# Mutating a nanobody against a Lachnospiraceae NUDIX hydrolase

The target is a NUDIX hydrolase from Lachnospiraceae: MSELRDRNGLTEEEYLKSYDPDKWKKPSLTADICIISKKGSEKKVLLIKRGNHPCLGKWAFPGGFSEEGERIEETATRELLEETGIAMTPKELTLVGVYSKPGRDPRGWTVSAAYLAVVDPDKVRPIAADDAADAGWFTVIAEDGNIRFLNAETELTLKDLAFDHDDIMMDALKKS

The starting nanobody, numbered sequentially along its chain: EVQLVESGGGLVQAGGSLRLSCVASGITIESQILAWYRQPPGNERDWVATIYLKVAAYADSVKGRFTVSRDNAKNTLYLQMNSLEPEDTATYYCWDKQNDIWGQGTLVTVSS

Predicted structure:
């Protein structure tokens, strides 16, 4: 029955009518998904070759910008399905971390929530994503303090990864 | 017991259309990851389309021609196939990822 009012005499509804959501600058939010296929000691990671700026021609995790009204784990599952055809539920994702270092994205102030899913290659959807022209599963090779990512035609190092996906890769591999 | 039963296959001329159905029992499909696969004669099973909640993805070979959808009230997954080509000839299967259950398949033959 009683109506709560703030120091200016406003109800919550009255306050919100005058609230300016643009008063404070805000970052863009993205999700990135590290899918690791694990069988015995062999790990493969799914990477997509960027077809647009920034980082054109570099390799990145599947991912993208959140949409209004979307939970960030739903951004992750949506982008994964759209870009690779691989469907995961949010419960199958593990948060690796939030990546907010200034300058990580040359487009501006962008924060990413990075997720990990470890999959059994026998239970993941068969290979259509591996046949995409700009996507591939790379075997992770760690030797002599170096890390490489190999498939039949391409060899990558951490320098070939877009944005701060080198940091995300190393963090995700530790959790896998 | 979870079961998926496909239907709607048959013989169709190139350029024609078919709608496949996959009726589920023993589960509610609304929150499931559901997919269509096809197995052409003498070949491996190929991914066609996947739907999860309101998002769908398609193999390049069927984009723009095939549409996956579901009716939660009927607990049924659909595949609308338009502009069919002889290369679409295959046995079509539906799959529920969470339960790892396949249907028994429905044969689609596209004649020239």
């Amino acid at each position: 029955m009683s109506e709560l009012r703030d120091r200016n005499g406003l109800t919550e509804e009255e306050y919100l009518k005058s609230y300016d959501p643009d008063k404070w600058k805000k970052p863009s939010l993205t999700a990135d998904i590290c899918i690791i296929s694990k069988k015995g000691s062999e790990k493969k990671v799914l990477l997509i070759k960027r077809g647009n700026h920034p980082c054109l021609g570099k390799w990145a995790f599947p991912g993208g910008f959140s949409e209004e009204g979307e939970r960030i784990e739903e951004t992750a599952t949506r982008e994964l399905l759209e870009e690779t055809g691989i469907a995961m539920t949010p419960k199958e994702l593990t948060l690796v971390g939030v990546y907010s270092k200034p300058g990580r994205d040359p487009r501006g102030w962008t924060v990413s929530a990075a997720y990990l899913a470890v999959v059994d290659p026998d239970k993941v959807r068969p290979i259509a994503a591996d046949d995409a022209a700009d996507a591939g599963w790379f075997t992770v090779i760690a030797e002599d303090g170096n890390i490489r990512f190999l498939n039949a035609e391409t060899e990558l190092t951490l320098k070939d990864l877009a944005f701060d996906h080198d940091d995300i890769m190393m963090d995700a591999l530790k959790k896998s | 017991e979870v079961q998926l039963v496909e239907s709607g296959g048959g013989l169709v001329q190139a350029g024609g259309s078919l709608r496949l159905s996959c009726v589920a029992s023993g589960i509610t499909i609304e929150s499931q990851i559901l997919a269509w696969y096809r197995q052409p004669p003498g070949n491996e099973r190929d991914w066609v389309a996947t739907i999860y909640l309101k998002v769908a993805a398609y193999a390049d070979s069927v984009k723009g021609r095939f549409t996956v959808s579901r009716d939660n009230a009927k607990n049924t997954l659909y595949l609308q196939m338009n502009s069919l080509e002889p290369e679409d000839t295959a046995t079509y299967y539906c799959w529920d990822k969470q339960n790892d259950i396949w249907g028994q398949g429905t044969l689609v033959t596209v004649s020239s």

All structures here are models, and every effect on binding is a prediction that no experiment has tested.

## CDR2 and the target's helical surface

Q: Binder Y52 rests on target T89 and P90, while binder A56 grazes target L81. What do Y52H and A56V do?

A: This variant is expected to be a much weaker binder, so the starting design remains the reference, the best design so far. H52 only brushes target T77 and L81, and V56 has no lasting contact. Losing the tyrosine's packing is a likely cause.

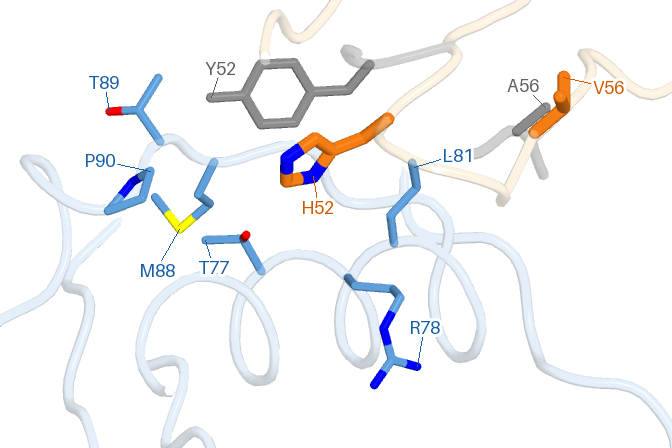
Y52H and A56V, with old side chains gray, new ones orange, and target T77, R78, L81, M88, T89 and P90 blue. Here and below, any dashes link polar atoms that lie close in one sampled model; the discussion ignores those that don't recur across predictions.

Q: What if Y52N replaces that same tyrosine while A57G removes a methyl group lying against target L81?

A: A much weaker binder is expected. The variant cannot be placed reliably on the target, so its contacts offer no explanation.

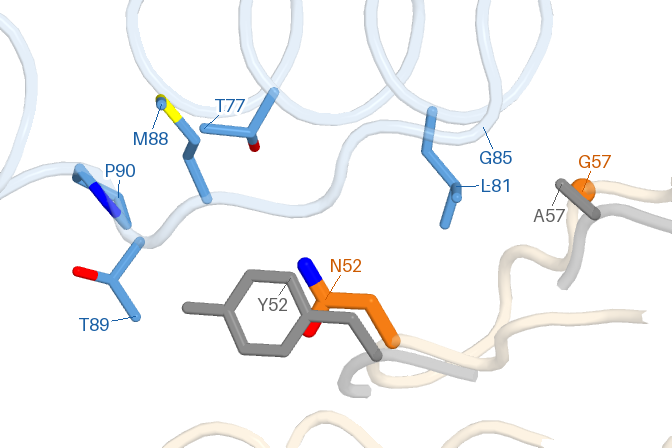
Y52N and A57G near target T77, L81, T89 and P90.

Q: Binder V55 contacts target R78, L81 and E82, and binder A57 shares L81. How does V55G with A57G fare?

A: It is expected to be a far weaker binder. Its position is uncertain, though two glycines may make CDR2 too flexible.

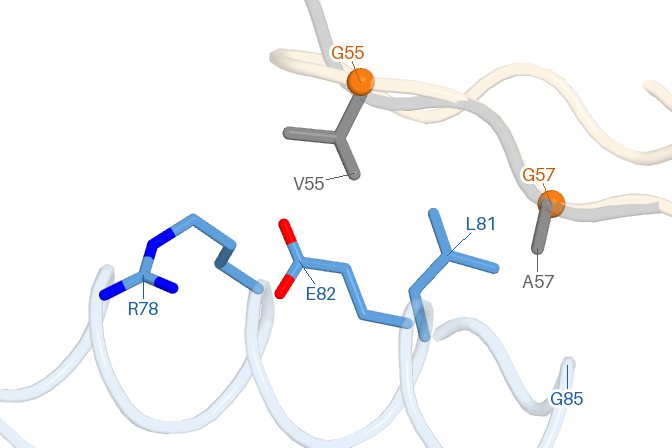
V55G and A57G laid onto the reference pose, with target R78, L81, E82 and G85.

Q: V55A shortens the side chain against target R78, L81 and E82, and A56T enlarges one that grazes L81. What follows?

A: The design is expected to be a stronger binder and becomes the reference. A55 keeps target R78 and L81, T56 brushes target L81 and E82, and binder Y52 gains target T77. The smaller residue at 55 may let the loop settle better, although this step cannot separate the mutations.

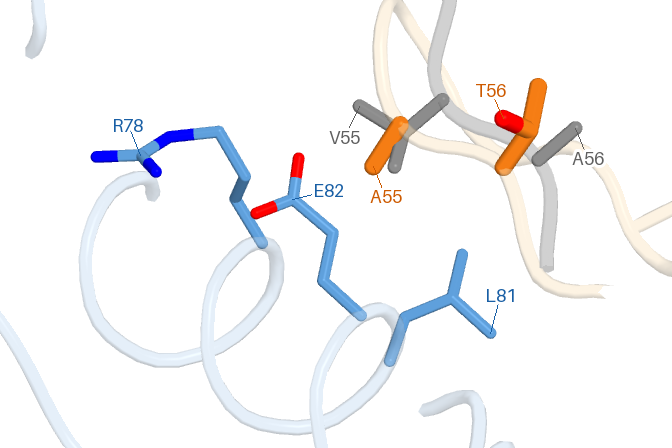
V55A and A56T beside target R78, L81 and E82.

Q: Binder A55 now meets target R78 and L81, with binder A57 also on L81. What about A55V and A57D?

A: The expectation is a weaker binder. V55 regains target E82 and D57 forms a salt bridge with target R125, but the nanobody shifts. Although binder Y52 gains contacts, binder I33, Y37 and W47 lose target M88, R125 and G85, respectively, which may outweigh the gains.

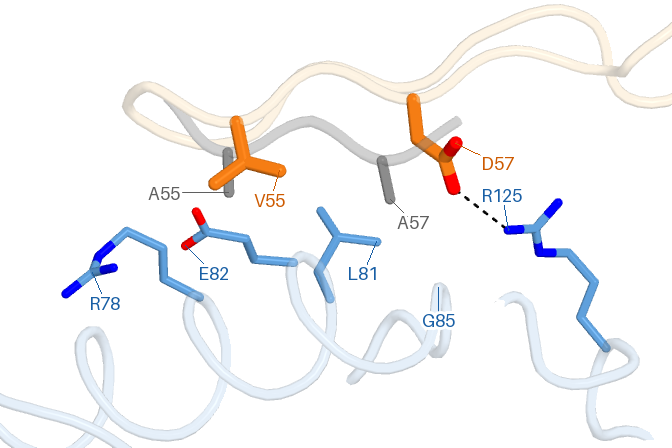
A55V and A57D with target R78, L81, E82 and R125.

Q: How do A55R and A57V, replacing the same alanines against target R78 and L81, compare?

A: They are expected to make a much weaker binder. No dependable pose emerges, so crowding by the larger side chains is only a guess.

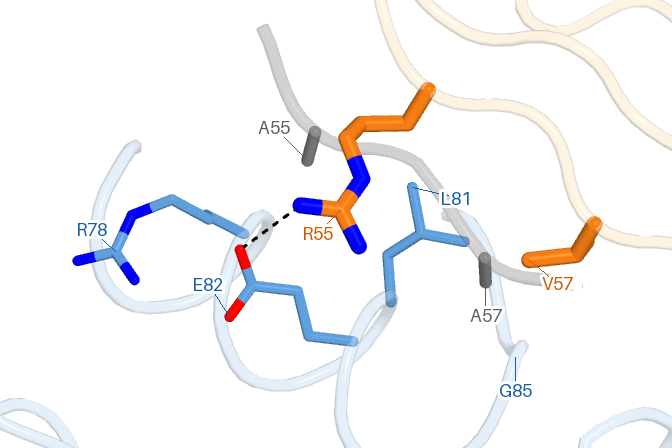
A55R and A57V near target R78, L81, E82 and G85.

## CDR1

Q: Neither S31 nor Q32 of the binder touches the target steadily. What comes of S31D and Q32E?

A: A stronger binder is expected, and both mutations enter the reference. Neither new residue makes a steady contact, so contacts do not explain the gain. Longer-range electrostatics might contribute.

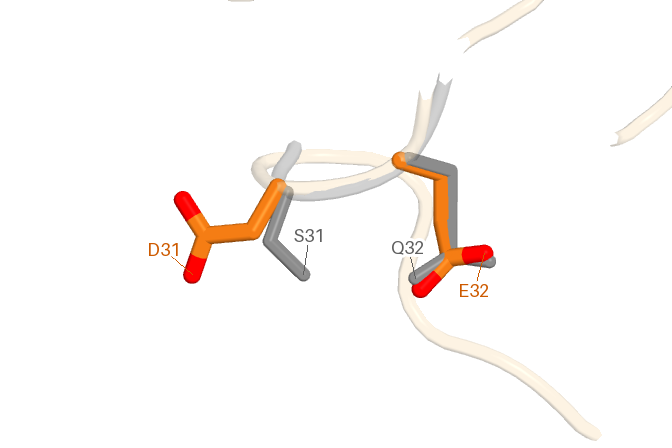
S31D and Q32E, with no target residue close enough to draw.

## CDR2 and CDR3 across the site

Q: In this reference, binder A55 lies on target R78 and binder A57 on target L81. What do A55S and A57P bring?

A: The result is expected to be a much weaker binder. S55 adds a hydrogen bond to target E82 and P57 keeps target L81, but the pose moves, taking binder T50 off target L81 and binder Y52 off target T89. Proline's rigid backbone may distort the loop.

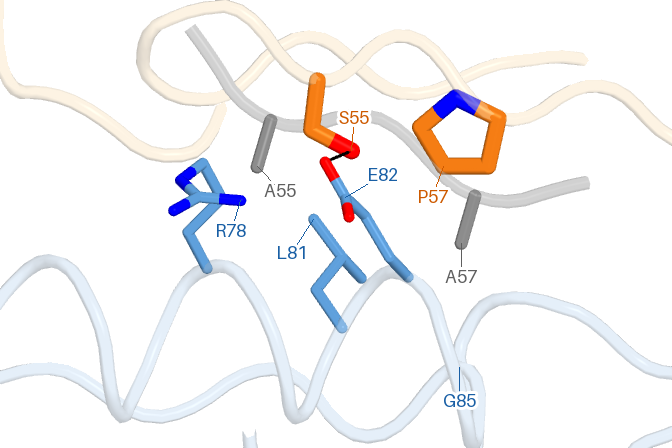
A55S and A57P beside target R78, L81, E82 and G85.

Q: Binder Y52 covers target T77, T89 and P90. Binder K97 hydrogen-bonds to the backbone of target A87 and forms a salt bridge with target E92. What happens with Y52V and K97M?

A: A far weaker binder is expected. In a shifted pose, V52 retains only target T89, while M97 skims target A87 and R125. The missing ring and the missing charge probably both matter.

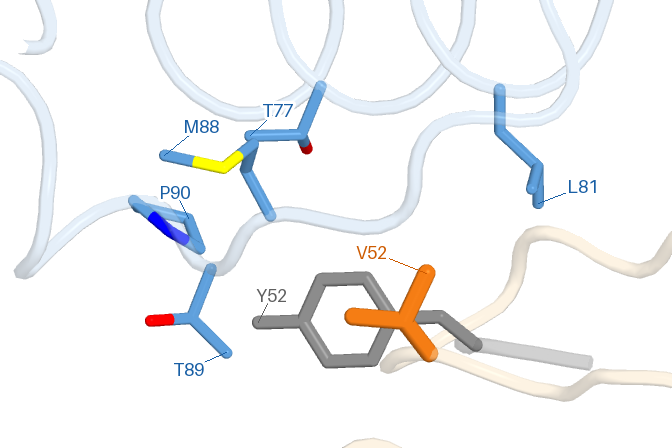
Y52V with target T77, L81, M88, T89 and P90.

Q: Suppose Y52H changes the ring on target T77, T89 and P90, and A55L enlarges the side chain on target R78. What then?

A: This pair is expected to give a much weaker binder. It has no reliable placement to interpret, but the outcome echoes the earlier step containing H52.

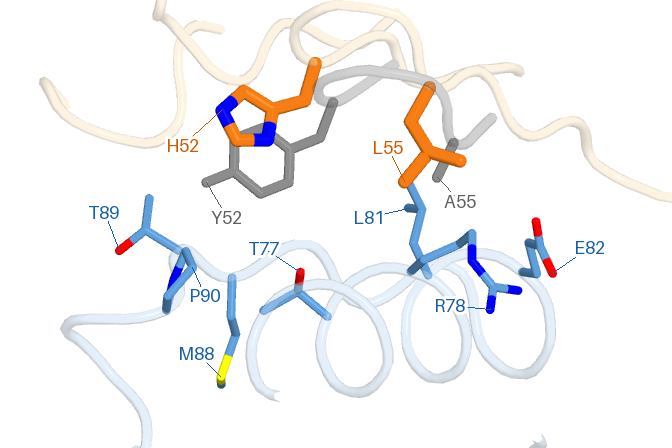
Y52H and A55L near target T77, R78, L81, T89 and P90.

Q: Binder E32 has no steady partner, and binder T56 lightly touches target L81 and E82. What does reverting them with E32Q and T56A do?

A: The variant is expected to be about as strong a binder, and the reference stays. Q32 and A56 behave like the residues they replace. This suggests that D31 and A55 account for the earlier gains, though neither is tested alone.

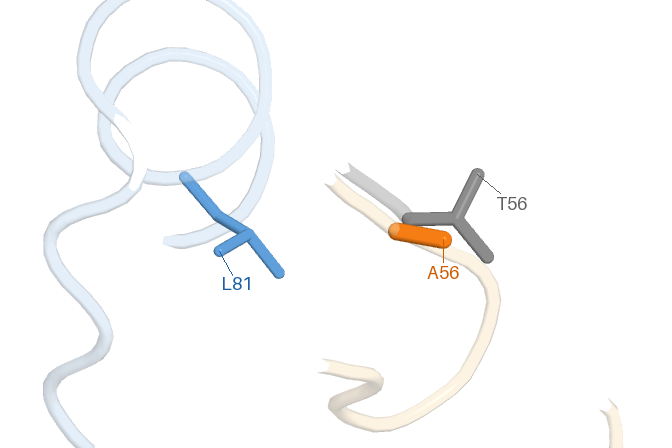
T56A beside target L81.

Q: Binder T50 sits against target L81, and binder K97 engages target A87 and E92. How do T50H and K97E fare?

A: They are expected to produce a much weaker binder. H50 keeps target L81 and hydrogen-bonds to target R125, but E97 only brushes target A87, and binder W47, W95 and Q98 lose contacts. Reversing the charge near target E92 is a plausible cause, as is the histidine's bulk.

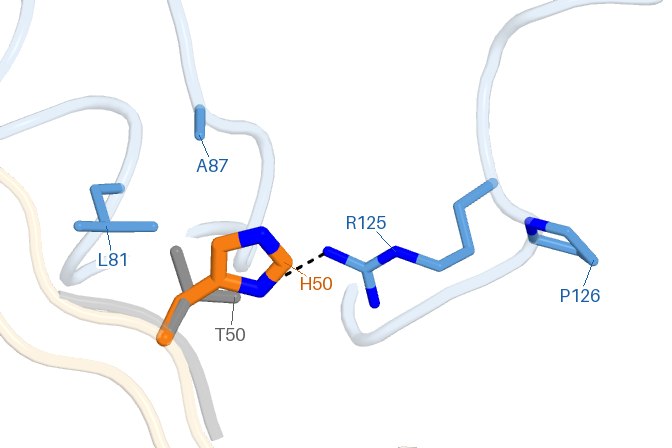
T50H with target L81, A87, R125 and P126.

Q: Binder A55 rests on target R78, and binder T56 skims target L81 and E82. What is the effect of A55V and T56A?

A: A weaker binder is expected. V55 reaches target R78, L81 and E82, A56 has no steady contact, and binder Y52 loses target T77. Since T56A appears tolerated alongside E32Q, valine is the likelier cause, perhaps by holding the tyrosine away from T77.

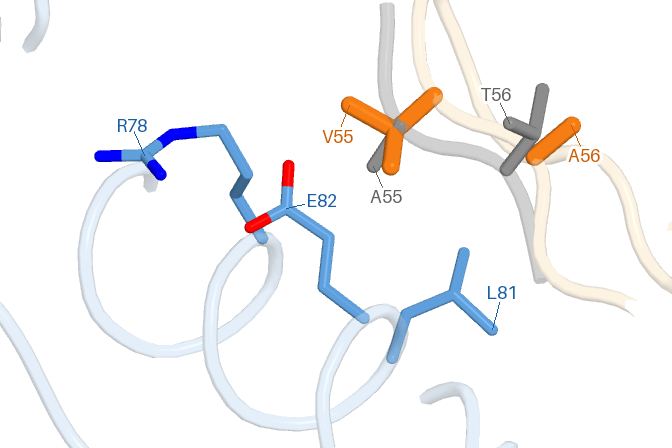
A55V and T56A beside target R78, L81 and E82.

Q: T56I alters a light contact with target L81 and E82, while K97R replaces the partner of target A87 and E92. Where does this step land?

A: Predicted binding is about the same, and the reference is kept. I56 still touches only lightly, and R97 preserves both the backbone hydrogen bond and the salt bridge. Either positive side chain appears to serve.

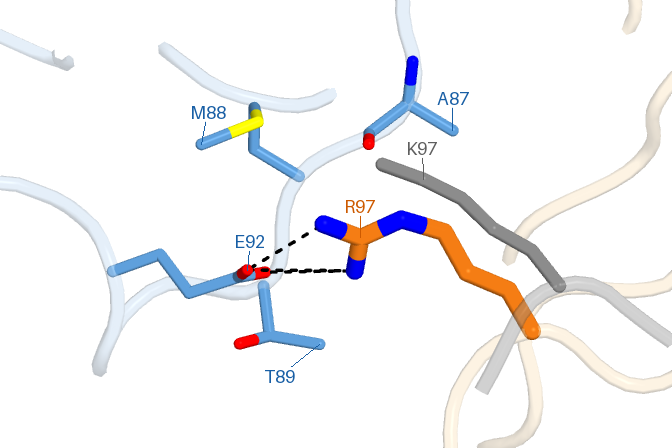
K97R with target A87, M88, T89 and E92.

Q: What if K97R, again at target A87 and E92, comes with A57G, which trims the side chain on target L81?

A: A similarly strong binder is expected, leaving the reference unchanged. R97 keeps both polar interactions, while G57 just grazes target L81. The methyl group seems dispensable here, which points to Y52N and V55G as the main liabilities in the earlier steps containing A57G.

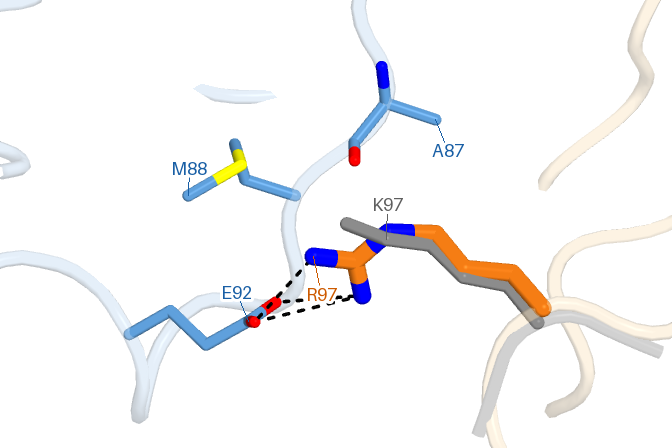
K97R beside target A87, M88 and E92.

Q: Binder K97 pairs with target A87 and E92, whereas binder N99 has no lasting contact. What about K97Y and N99E?

A: This design is expected to be a weaker binder. Y97 lies against target T89 and E92 and hydrogen-bonds to E92, E99 finds no steady partner, and binder Y52 loses target T89. A neutral hydrogen bond probably cannot replace the lysine's salt bridge and backbone contact.

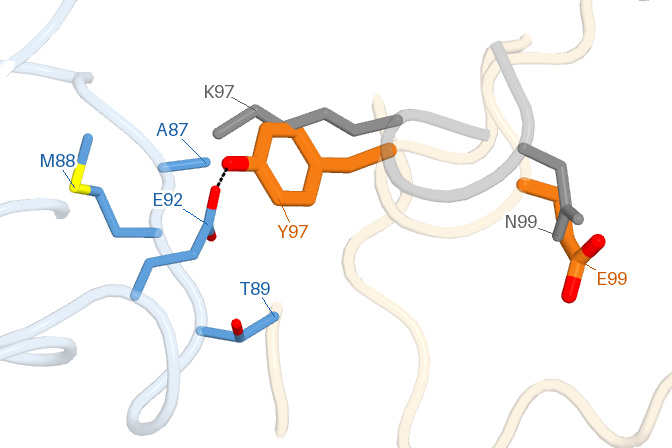
K97Y and N99E with target A87, M88, T89 and E92.

Q: Y52I replaces the ring on target T77, T89 and P90, and A55G removes the methyl on target R78. What results?

A: The expectation is a much weaker binder. I52 meets target T77 and L81, and G55 hardly reaches target R78 and L81. The nanobody shifts, and its K97 loses the salt bridge to target E92, suggesting that CDR2 packing also helps position CDR3.

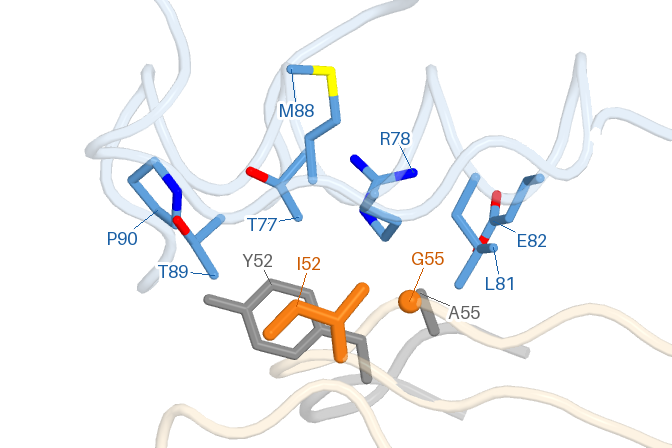
Y52I and A55G near target T77, R78, L81, T89 and P90.

## The whole interface

The best design carries S31D, Q32E, V55A and A56T. It is expected to be a much stronger binder than the start, and its interface is modeled with confidence.

Its sequence: EVQLVESGGGLVQAGGSLRLSCVASGITIEDEILAWYRQPPGNERDWVATIYLKATAYADSVKGRFTVSRDNAKNTLYLQMNSLEPEDTATYYCWDKQNDIWGQGTLVTVSS

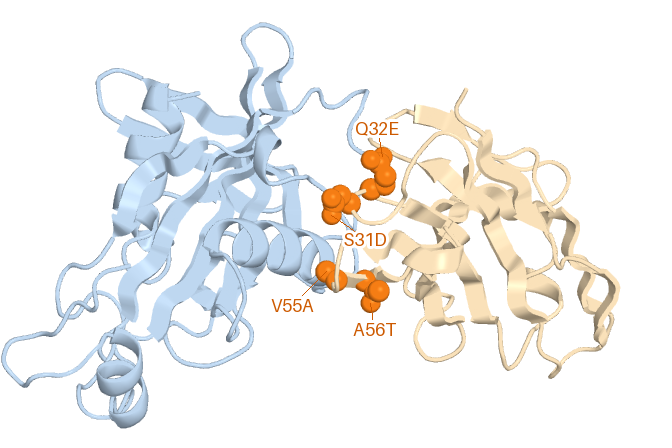
The final complex, with the target pale blue, the binder pale orange and side chains that differ from the start as orange spheres.

The predictions favor tyrosine at binder position 52, spanning target T77, T89 and P90. Every variant replacing it is expected to be a much weaker binder, although each carries a second mutation. At binder position 97 they favor lysine or arginine, which reaches both target E92 and the backbone of target A87.

Against the target helix bearing R78 and L81, compact side chains fare best: alanine at binder position 55, alanine or possibly glycine at 57, and the original threonine at 50. Binder position 56 is tolerant, and aspartate at 31 probably helps without steady contact. Binder I33, W47, L53, W95 and Q98 supply further packing but are never varied.

The modeled outcomes argue against enlarging binder positions 55 or 57, placing glycine at 55, or removing the positive charge at 97. They also disfavor gaining a hydrogen bond or salt bridge at the cost of the surrounding packing.